How can a small helical binder cover a surface where greasy side chains lie among charged ones? Burying nonpolar groups is favorable, but a charge stripped of water needs a polar partner. This site on a bacterial DUF2200 domain-containing protein poses both demands.

Target: MTKKPALYILKRKGFIEVKNMASTERVKQMKFETVYPLYLAKVEKKGRIKEELDEVLTWLTGYTNPSQLTGSLGQLIENQPFNDNAPLITGVICGVRVEEIEDNFMKKLRYMDKVVDELAKGKSVEKIKRSPL

Starting minibinder: SELEELREAFEELARDRDFLVPWMEWFPKAGGDGPPEFVKEFREMMKETERAYRELKRLLREASQ

This is the structural model for those sequences.
Amino acid sequence: MTKKPALYILKRKGFIEVKNMASTERVKQMKFETVYPLYLAKVEKKGRIKEELDEVLTWLTGYTNPSQLTGSLGQLIENQPFNDNAPLITGVICGVRVEEIEDNFMKKLRYMDKVVDELAKGKSVEKIKRSPL
Amino acid sequence: SELEELREAFEELARDRDFLVPWMEWFPKAGGDGPPEFVKEFREMMKETERAYRELKRLLREASQ
């Protein structure tokens, strides 16, 4: 899969269509099981525990059980709505303000990164799990 | 035109690269904390993105002459 995008770009001048060239499309195909251990390592280095990580992630993604956090990132993010309060998540992550991201998939992935980052920086689970006033 | 299509493909790929680089750097270093599968998959994704970026940049220069 990953070898074809570069090949399509290289052949574009020769009347070959560009397909699957966006890194975003490959990110959607990445399995959450590949990303999760890095999230866990990030929060554990700061003294947080797996149960806290699982709680913020299930709250955010709308799943009820951590065992449901499986499959590709595209499936995880697009198969059901995130928590209704996810848009209350604001601030900088990975060099961008999360509320300013236009692409829905990218924004939701950065929501996941943001709550993990907040957990690693010591924010309480209750404050991470946004609720309206 | 074909040149406009190439420019649009280049800009799209540049935006995707701009997403991936900070994401990779935000994760813990791969040497002791990450699973080998993630490092391999991410490295391959970045390598292919960078290769495609260089080739599109070259094609854009050639088409502009």
């Amino acid at each position: 899969m990953t070898k074809k995008p570069a090949l399509y770009i290289l052949k574009r001048k020769g009347f070959i269509e560009v397909k699957n060239m966006a890194s975003t499309e490959r990110v959607k195909q990445m399995k959450f099981e590949t990303v999760y251990p890095l999230y866990l390592a990030k929060v554990e280095k700061k003294g947080r525990i797996k149960e806290e990580l699982d709680e913020v992630l299930t709250w955010l993604t709308g799943y009820t059980n951590p065992s449901q956090l499986t499959g590709s990132l595209g499936q995880l993010i697009e198969n059901q709505p995130f928590n209704d309060n996810a848009p209350l998540i604001t601030g900088v992550i990975c060099g961008v303000r999360v509320e300013e991201i236009e692409d829905n998939f990218m924004k939701k992935l950065r929501y996941m990164d943001k709550v993990v980052d907040e957990l690693a920086k010591g924010k309480s689970v209750e404050k991470i799990k946004r609720s309206p006033l | 035109s074909e040149l406009e299509e190439l420019r649009e493909a280049f800009e799209e790929l540049a935006r995707d690269r701009d997403f991936l680089v900070p994401w990779m750097e935000w994760f813990p270093k791969a040497g002791g904390d990450g699973p080998p599968e993630f490092v391999k998959e991410f490295r391959e994704m970045m390598k292919e993105t960078e290769r495609a970026y260089r080739e599109l940049k070259r094609l854009l220069r050639e088409a502009s002459q």

All structures and binding outcomes here are predictions, with no measured affinities behind them. Each mutant is made from the template, the best design so far, and its edits carry forward only if predicted binding is improved.

What follows from A to E at position 63?

Prediction: Binding is essentially unchanged. Neither side chain, near the end of the binder's second helix, makes lasting contact with the target.

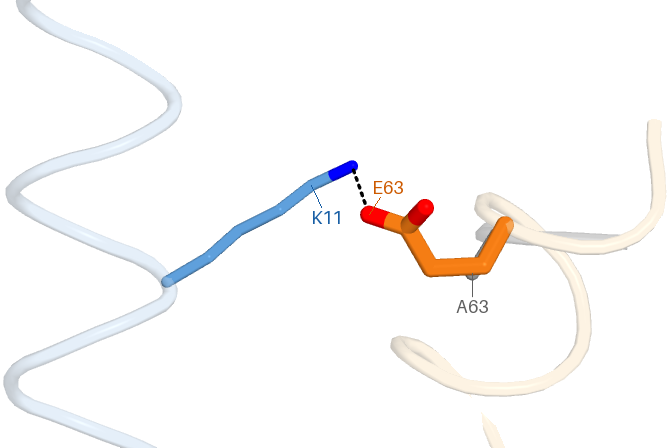
A to E at position 63 near target K11, with the old binder overlaid on the new pose; old side chains are gray, new ones orange and target residues blue. Each close-up shows one of several predicted models, with close polar atoms joined by dashes; the description keeps to bonds found in a majority of the models.

What about W to R at position 23 with M to I at position 45?

Prediction: Binding is greatly reduced, and no reliable pose emerges. In the template, binder W23 lies against target M30, V35, L109 and R110 and hydrogen-bonds to D113, while binder M45 meets target R26, V27 and M30. A charge replacing the buried ring is a plausible cause, but the edits are not separated.

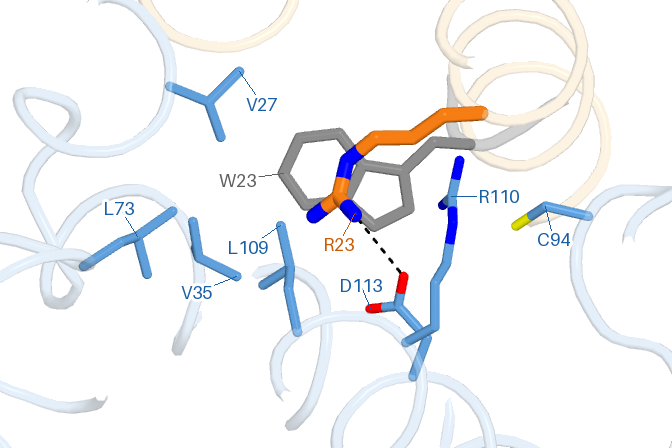
W to R at position 23, with target V35, L109, R110 and D113.

How do D to Q at position 16 and E to A at position 55 fare?

Prediction: Binding stays about the same. Binder residue 16 trades hydrogen bonds with target S23 and T24 for one to the M21 backbone and packing against A22, apparently an even exchange. Binder A55 only grazes target V18.

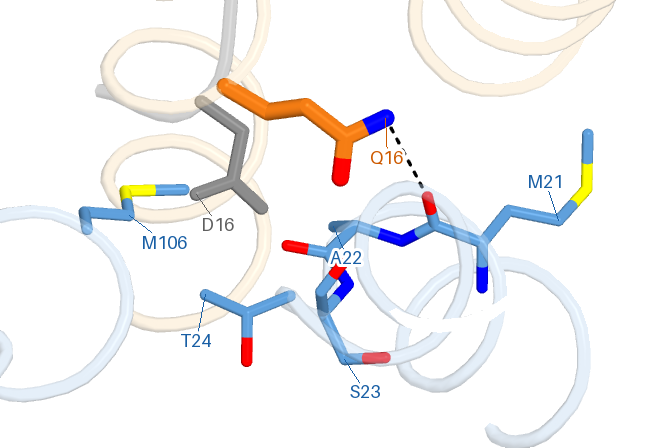
D to Q at position 16, with target M21, A22, S23 and T24.

What comes of F to S at position 27 with R to Y at position 51?

Prediction: Binding is sharply reduced, leaving no dependable pose. The binder's loop residue F27 covers target L38 and Y39, whereas its R51 has no stable partner, so losing the ring is the likelier cause.

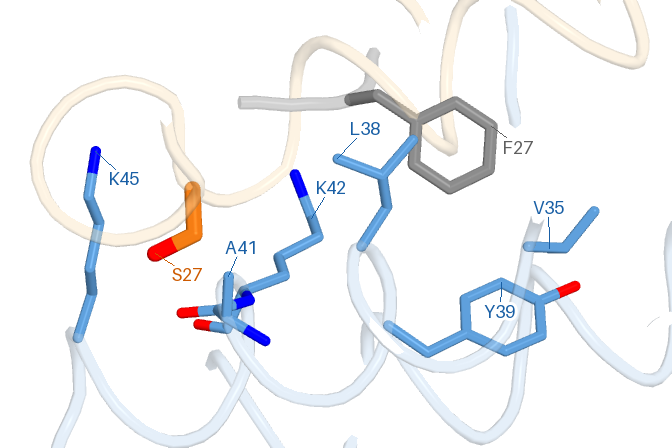
F to S at position 27, overlaid on the earlier pose, with target L38 and Y39.

And F to E at position 19 with E to S at position 37?

Prediction: This pair greatly reduces binding, and the binder cannot be placed with confidence. Its F19 rests on target M106, L109 and R110, while its E37 merely brushes target T34. A carboxylate probably cannot replace that nonpolar packing.

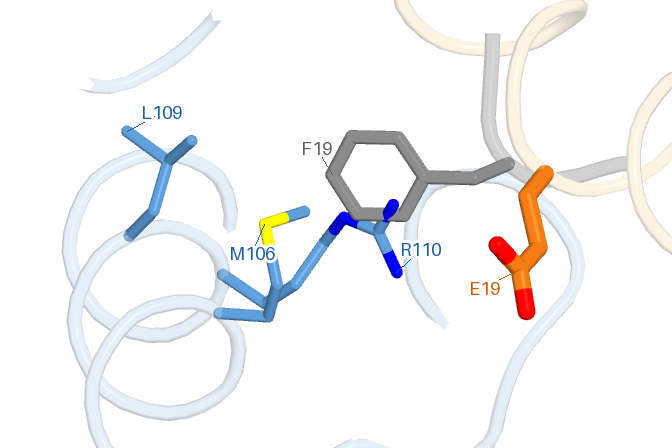
F to E at position 19, with target M106, L109 and R110.

What does L to I at position 56 do?

Prediction: Binding is effectively unchanged. The binder's leucine has no persistent contact, and isoleucine only skims target V18.

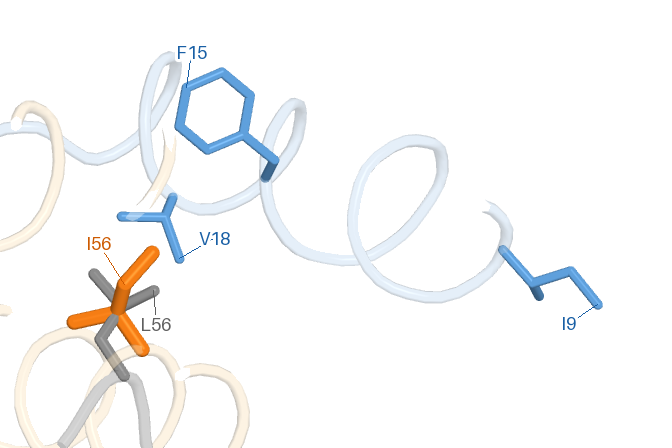
L to I at position 56, with target I9, F15 and V18.

How about E to Y at position 2 with W to A at position 23?

Prediction: Binding is greatly reduced, with no trustworthy pose. Binder E2 hardly reaches target R12, so suspicion falls on position 23, where alanine can supply neither tryptophan's bulk nor its hydrogen bond to target D113.

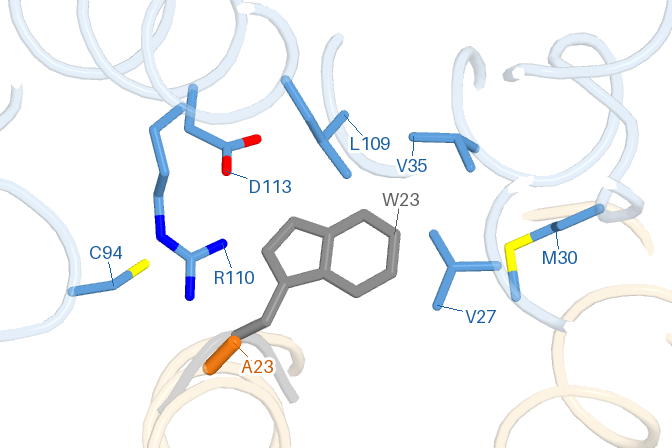
W to A at position 23, overlaid on the earlier pose, with target M30, V35, L109 and D113.

What results from F to L at position 19 with A to L at position 63?

Prediction: Binding is reduced. Binder L19 keeps target M106 and a backbone hydrogen bond to R110, but stops packing against L109 and R110. The pose shifts, and binder W23 loses target M30 and V35. Position 63 stays out of contact, suggesting that leucine is too small a substitute for the ring.

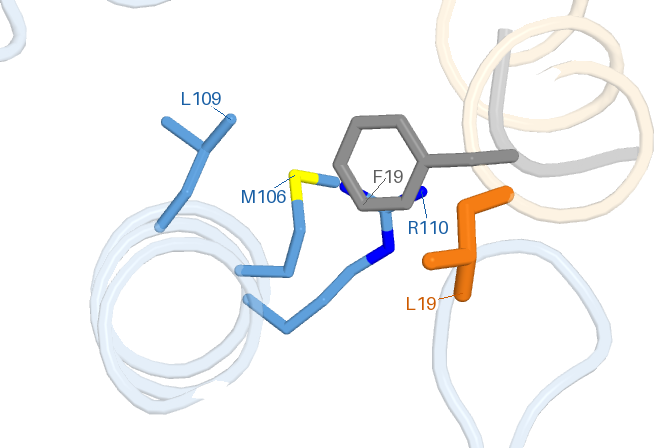
F to L at position 19, with target M106, L109 and R110.

What does P to S at position 22 do?

Prediction: Binding is improved, and this mutant becomes the template. Serine, in the first helix, keeps the contact with target C94 and adds a hydrogen bond to R110, which proline's side chain cannot make. The binder shifts, and its E41 and E44 form salt bridges with target R26. These gains seem to outweigh losing the binder's F19 backbone bond and W23 packing with target R110.

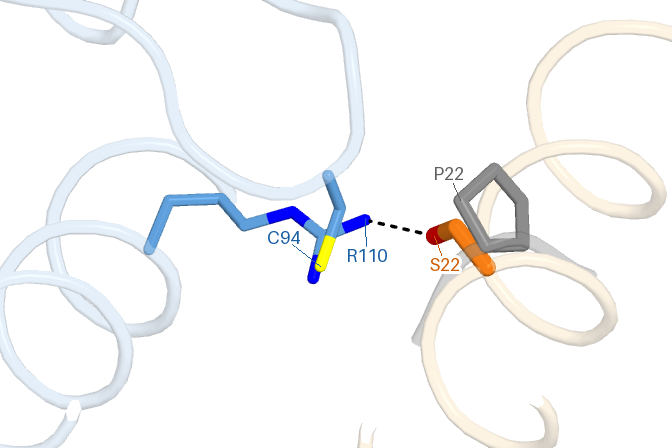
P to S at position 22, with target C94 and R110.

How do F to S at position 27 and A to L at position 52 fare?

Prediction: Binding is sharply reduced, and the pose is unresolved. Binder A52 has no regular contact. Serine at 27 now fares badly with two different companions, strengthening the inference that target L38 and Y39 need cover.

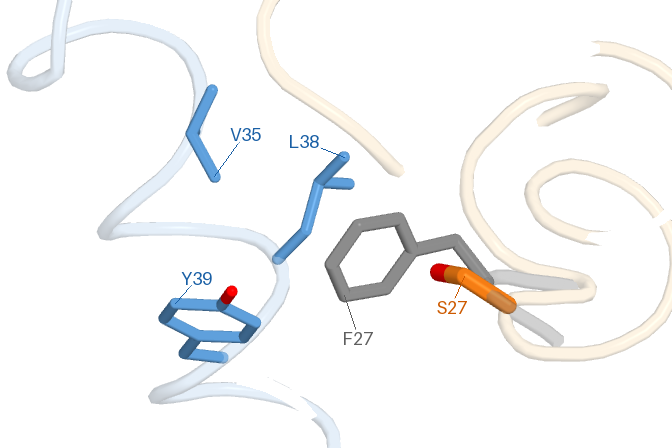
F to S at position 27, with target V35, L38 and Y39.

What about W to D at position 26 with A to E at position 52?

Prediction: Binding is greatly reduced, with no reliable pose. Binder W26 nestles among target Y39, K42, I93, C94, D113, V116 and D117, hydrogen-bonding to the last. Aspartate would empty that pocket and bring negative charge near two target carboxylates, though the other edit may contribute.

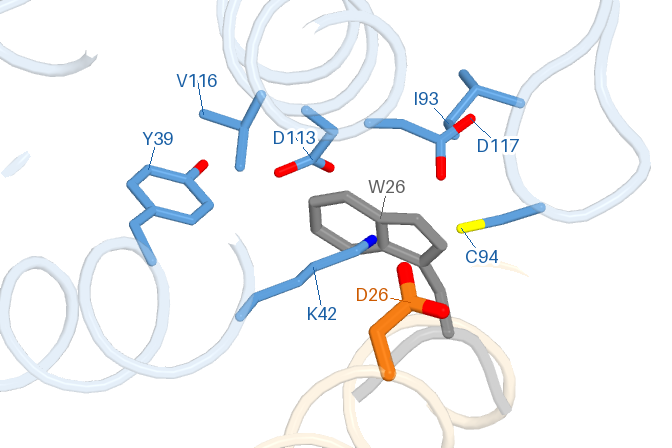
W to D at position 26, with target Y39, I93, D113 and D117.

What follows from W to T at position 23 with W to E at position 26?

Prediction: Binding is heavily reduced, and no convincing pose remains. Both binder rings disappear, along with their hydrogen-bond donors for target D113 and D117. The cost cannot be divided between them.

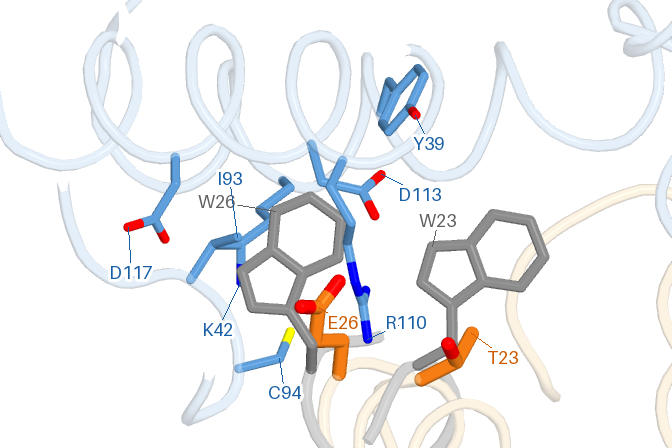
W to E at position 26 and W to T at position 23, overlaid on the earlier pose, with target Y39, D113 and D117.

And A to W at position 9 with W to I at position 23?

Prediction: This mutant has greatly reduced binding and an uncertain pose. Isoleucine is nonpolar but lacks tryptophan's breadth and its donor for target D113. Binder A9 touches target P5, so added bulk there could also interfere.

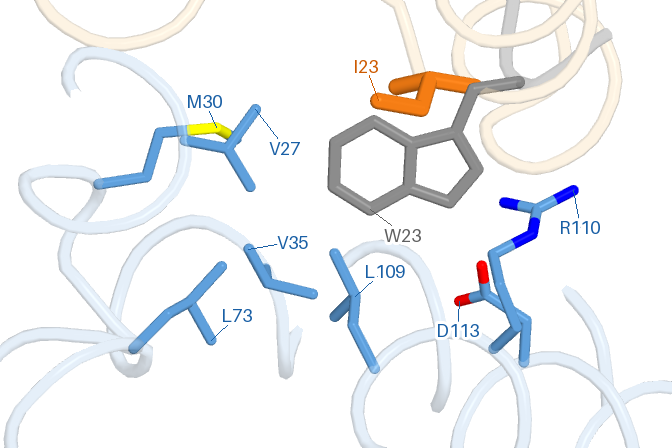
W to I at position 23, with target M30, V35, L109 and D113.

What comes of F to Y at position 19 with S to E at position 22?

Prediction: Binding is reduced, and the pose moves. Where binder F19 meets target V27, M106, L109 and R110, tyrosine only grazes R110. Binder E22 keeps target C94 but loses the hydrogen bond to R110, despite their opposite charges. Either edit could be responsible.

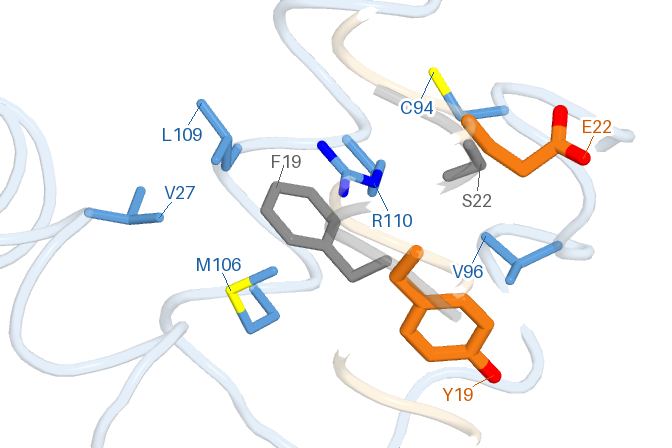
F to Y at position 19 and S to E at position 22, with target C94, M106 and R110.

How about A to G at position 30 with M to I at position 45?

Prediction: The pair improves binding, and both edits enter the template. Binder I45 keeps methionine's contacts with target R26, V27 and M30 and adds S23. Binder G30 has no lasting contact but may let the loop adjust, as nearby P35 moves from target L38 to T34. Neither edit is isolated, though the result suggests that arginine at 23 causes the loss in the earlier I45 mutant.

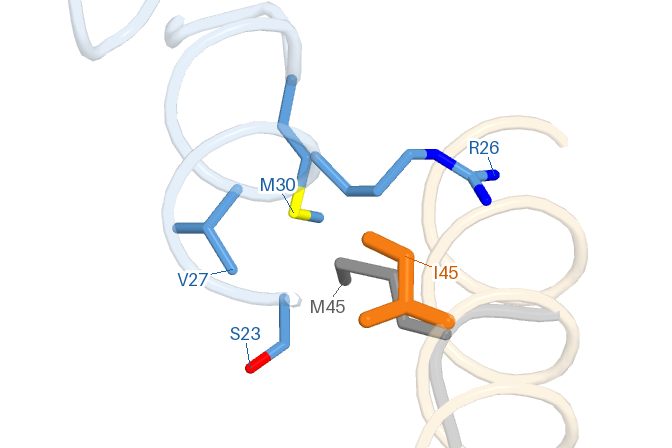
M to I at position 45, with target S23, R26, V27 and M30.

What results from L to A at position 13 with D to M at position 16?

Prediction: Binding is improved, giving a new template. Binder residue 16 exchanges hydrogen bonds to target S23 and T24 for packing against A22, T24 and V27, while binder A13 brushes target A22. The pose shifts, bringing binder E2 against target A6, L7 and L10. Added nonpolar contact, reduced bulk at 13, or both may help.

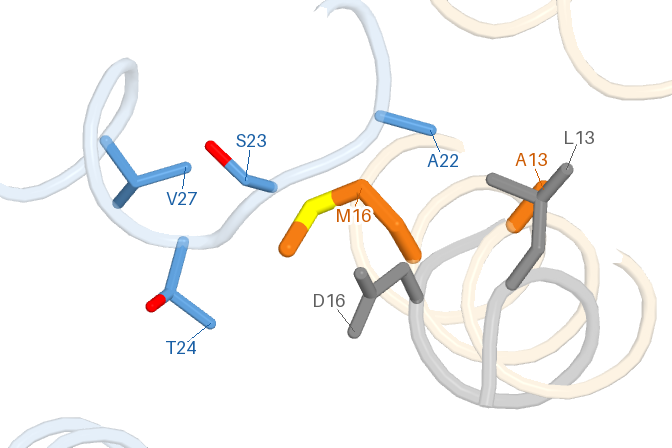
D to M at position 16 and L to A at position 13, with target A22, T24 and V27.

What about E to F at position 12 with W to R at position 23?

Prediction: Binding is greatly reduced. Binder F12 gains packing against target A22, S23 and M106, and binder R23 forms a salt bridge with target D113 and a hydrogen bond to Y39. However, the arginine loses target M30 and V35 and sits near positively charged R110, costs that probably dominate.

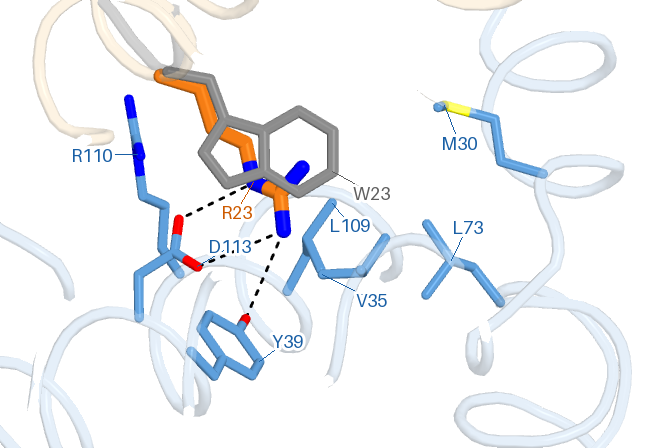
W to R at position 23, with target Y39, L109, R110 and D113.

How do E to R at position 11 and M to D at position 16 fare?

Prediction: Binding is about unchanged, so the template stands. Binder residue 11 stays out of contact, and D16 touches target S23 instead of A22, T24 and V27. In the shifted pose, new hydrogen bonds from the binder's F19 backbone and T49 to target R110 and S23 may compensate. Methionine at 16 therefore seems dispensable.

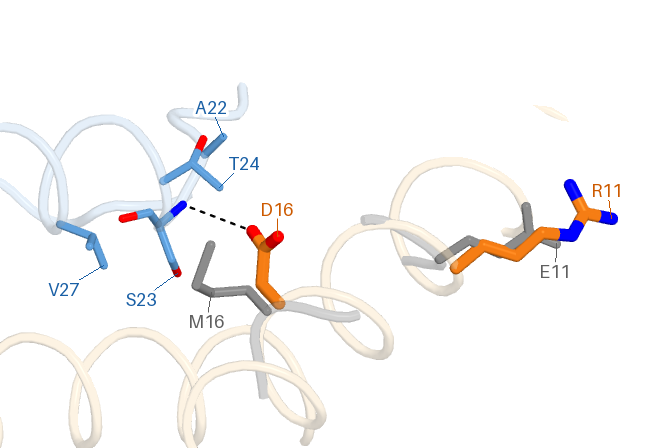
M to D at position 16 and E to R at position 11, with target A22, S23, T24 and V27.

The best design carries L to A at position 13, D to M at position 16, P to S at position 22, A to G at position 30 and M to I at position 45. Its predicted binding is greatly improved over the start, and its modelled interface is confident.

Final minibinder: SELEELREAFEEAARMRDFLVSWMEWFPKGGGDGPPEFVKEFREIMKETERAYRELKRLLREASQ

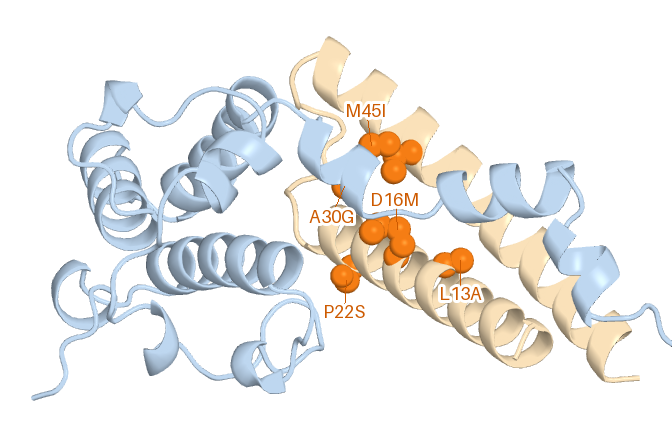
The final complex, with the target pale blue, the binder pale orange and side chains that differ from the start as orange spheres.

The predictions favor an aromatic core on the binder: W23 and W26 to fill nonpolar pockets while hydrogen-bonding to target D113 and D117, F19 against target M106, L109 and R110, and F27 over target L38 and Y39. Binder F38 also packs against the target but is untested.

Around that core, they favor a small polar serine at 22 to engage target R110. Glycine at 30 with isoleucine at 45, and alanine at 13 with methionine at 16, are supported only as pairs, and position 16 also tolerates polar residues. The changes to avoid are shrinking the core rings or making them polar or charged: every mutant that does so has reduced predicted binding, even when it gains a salt bridge.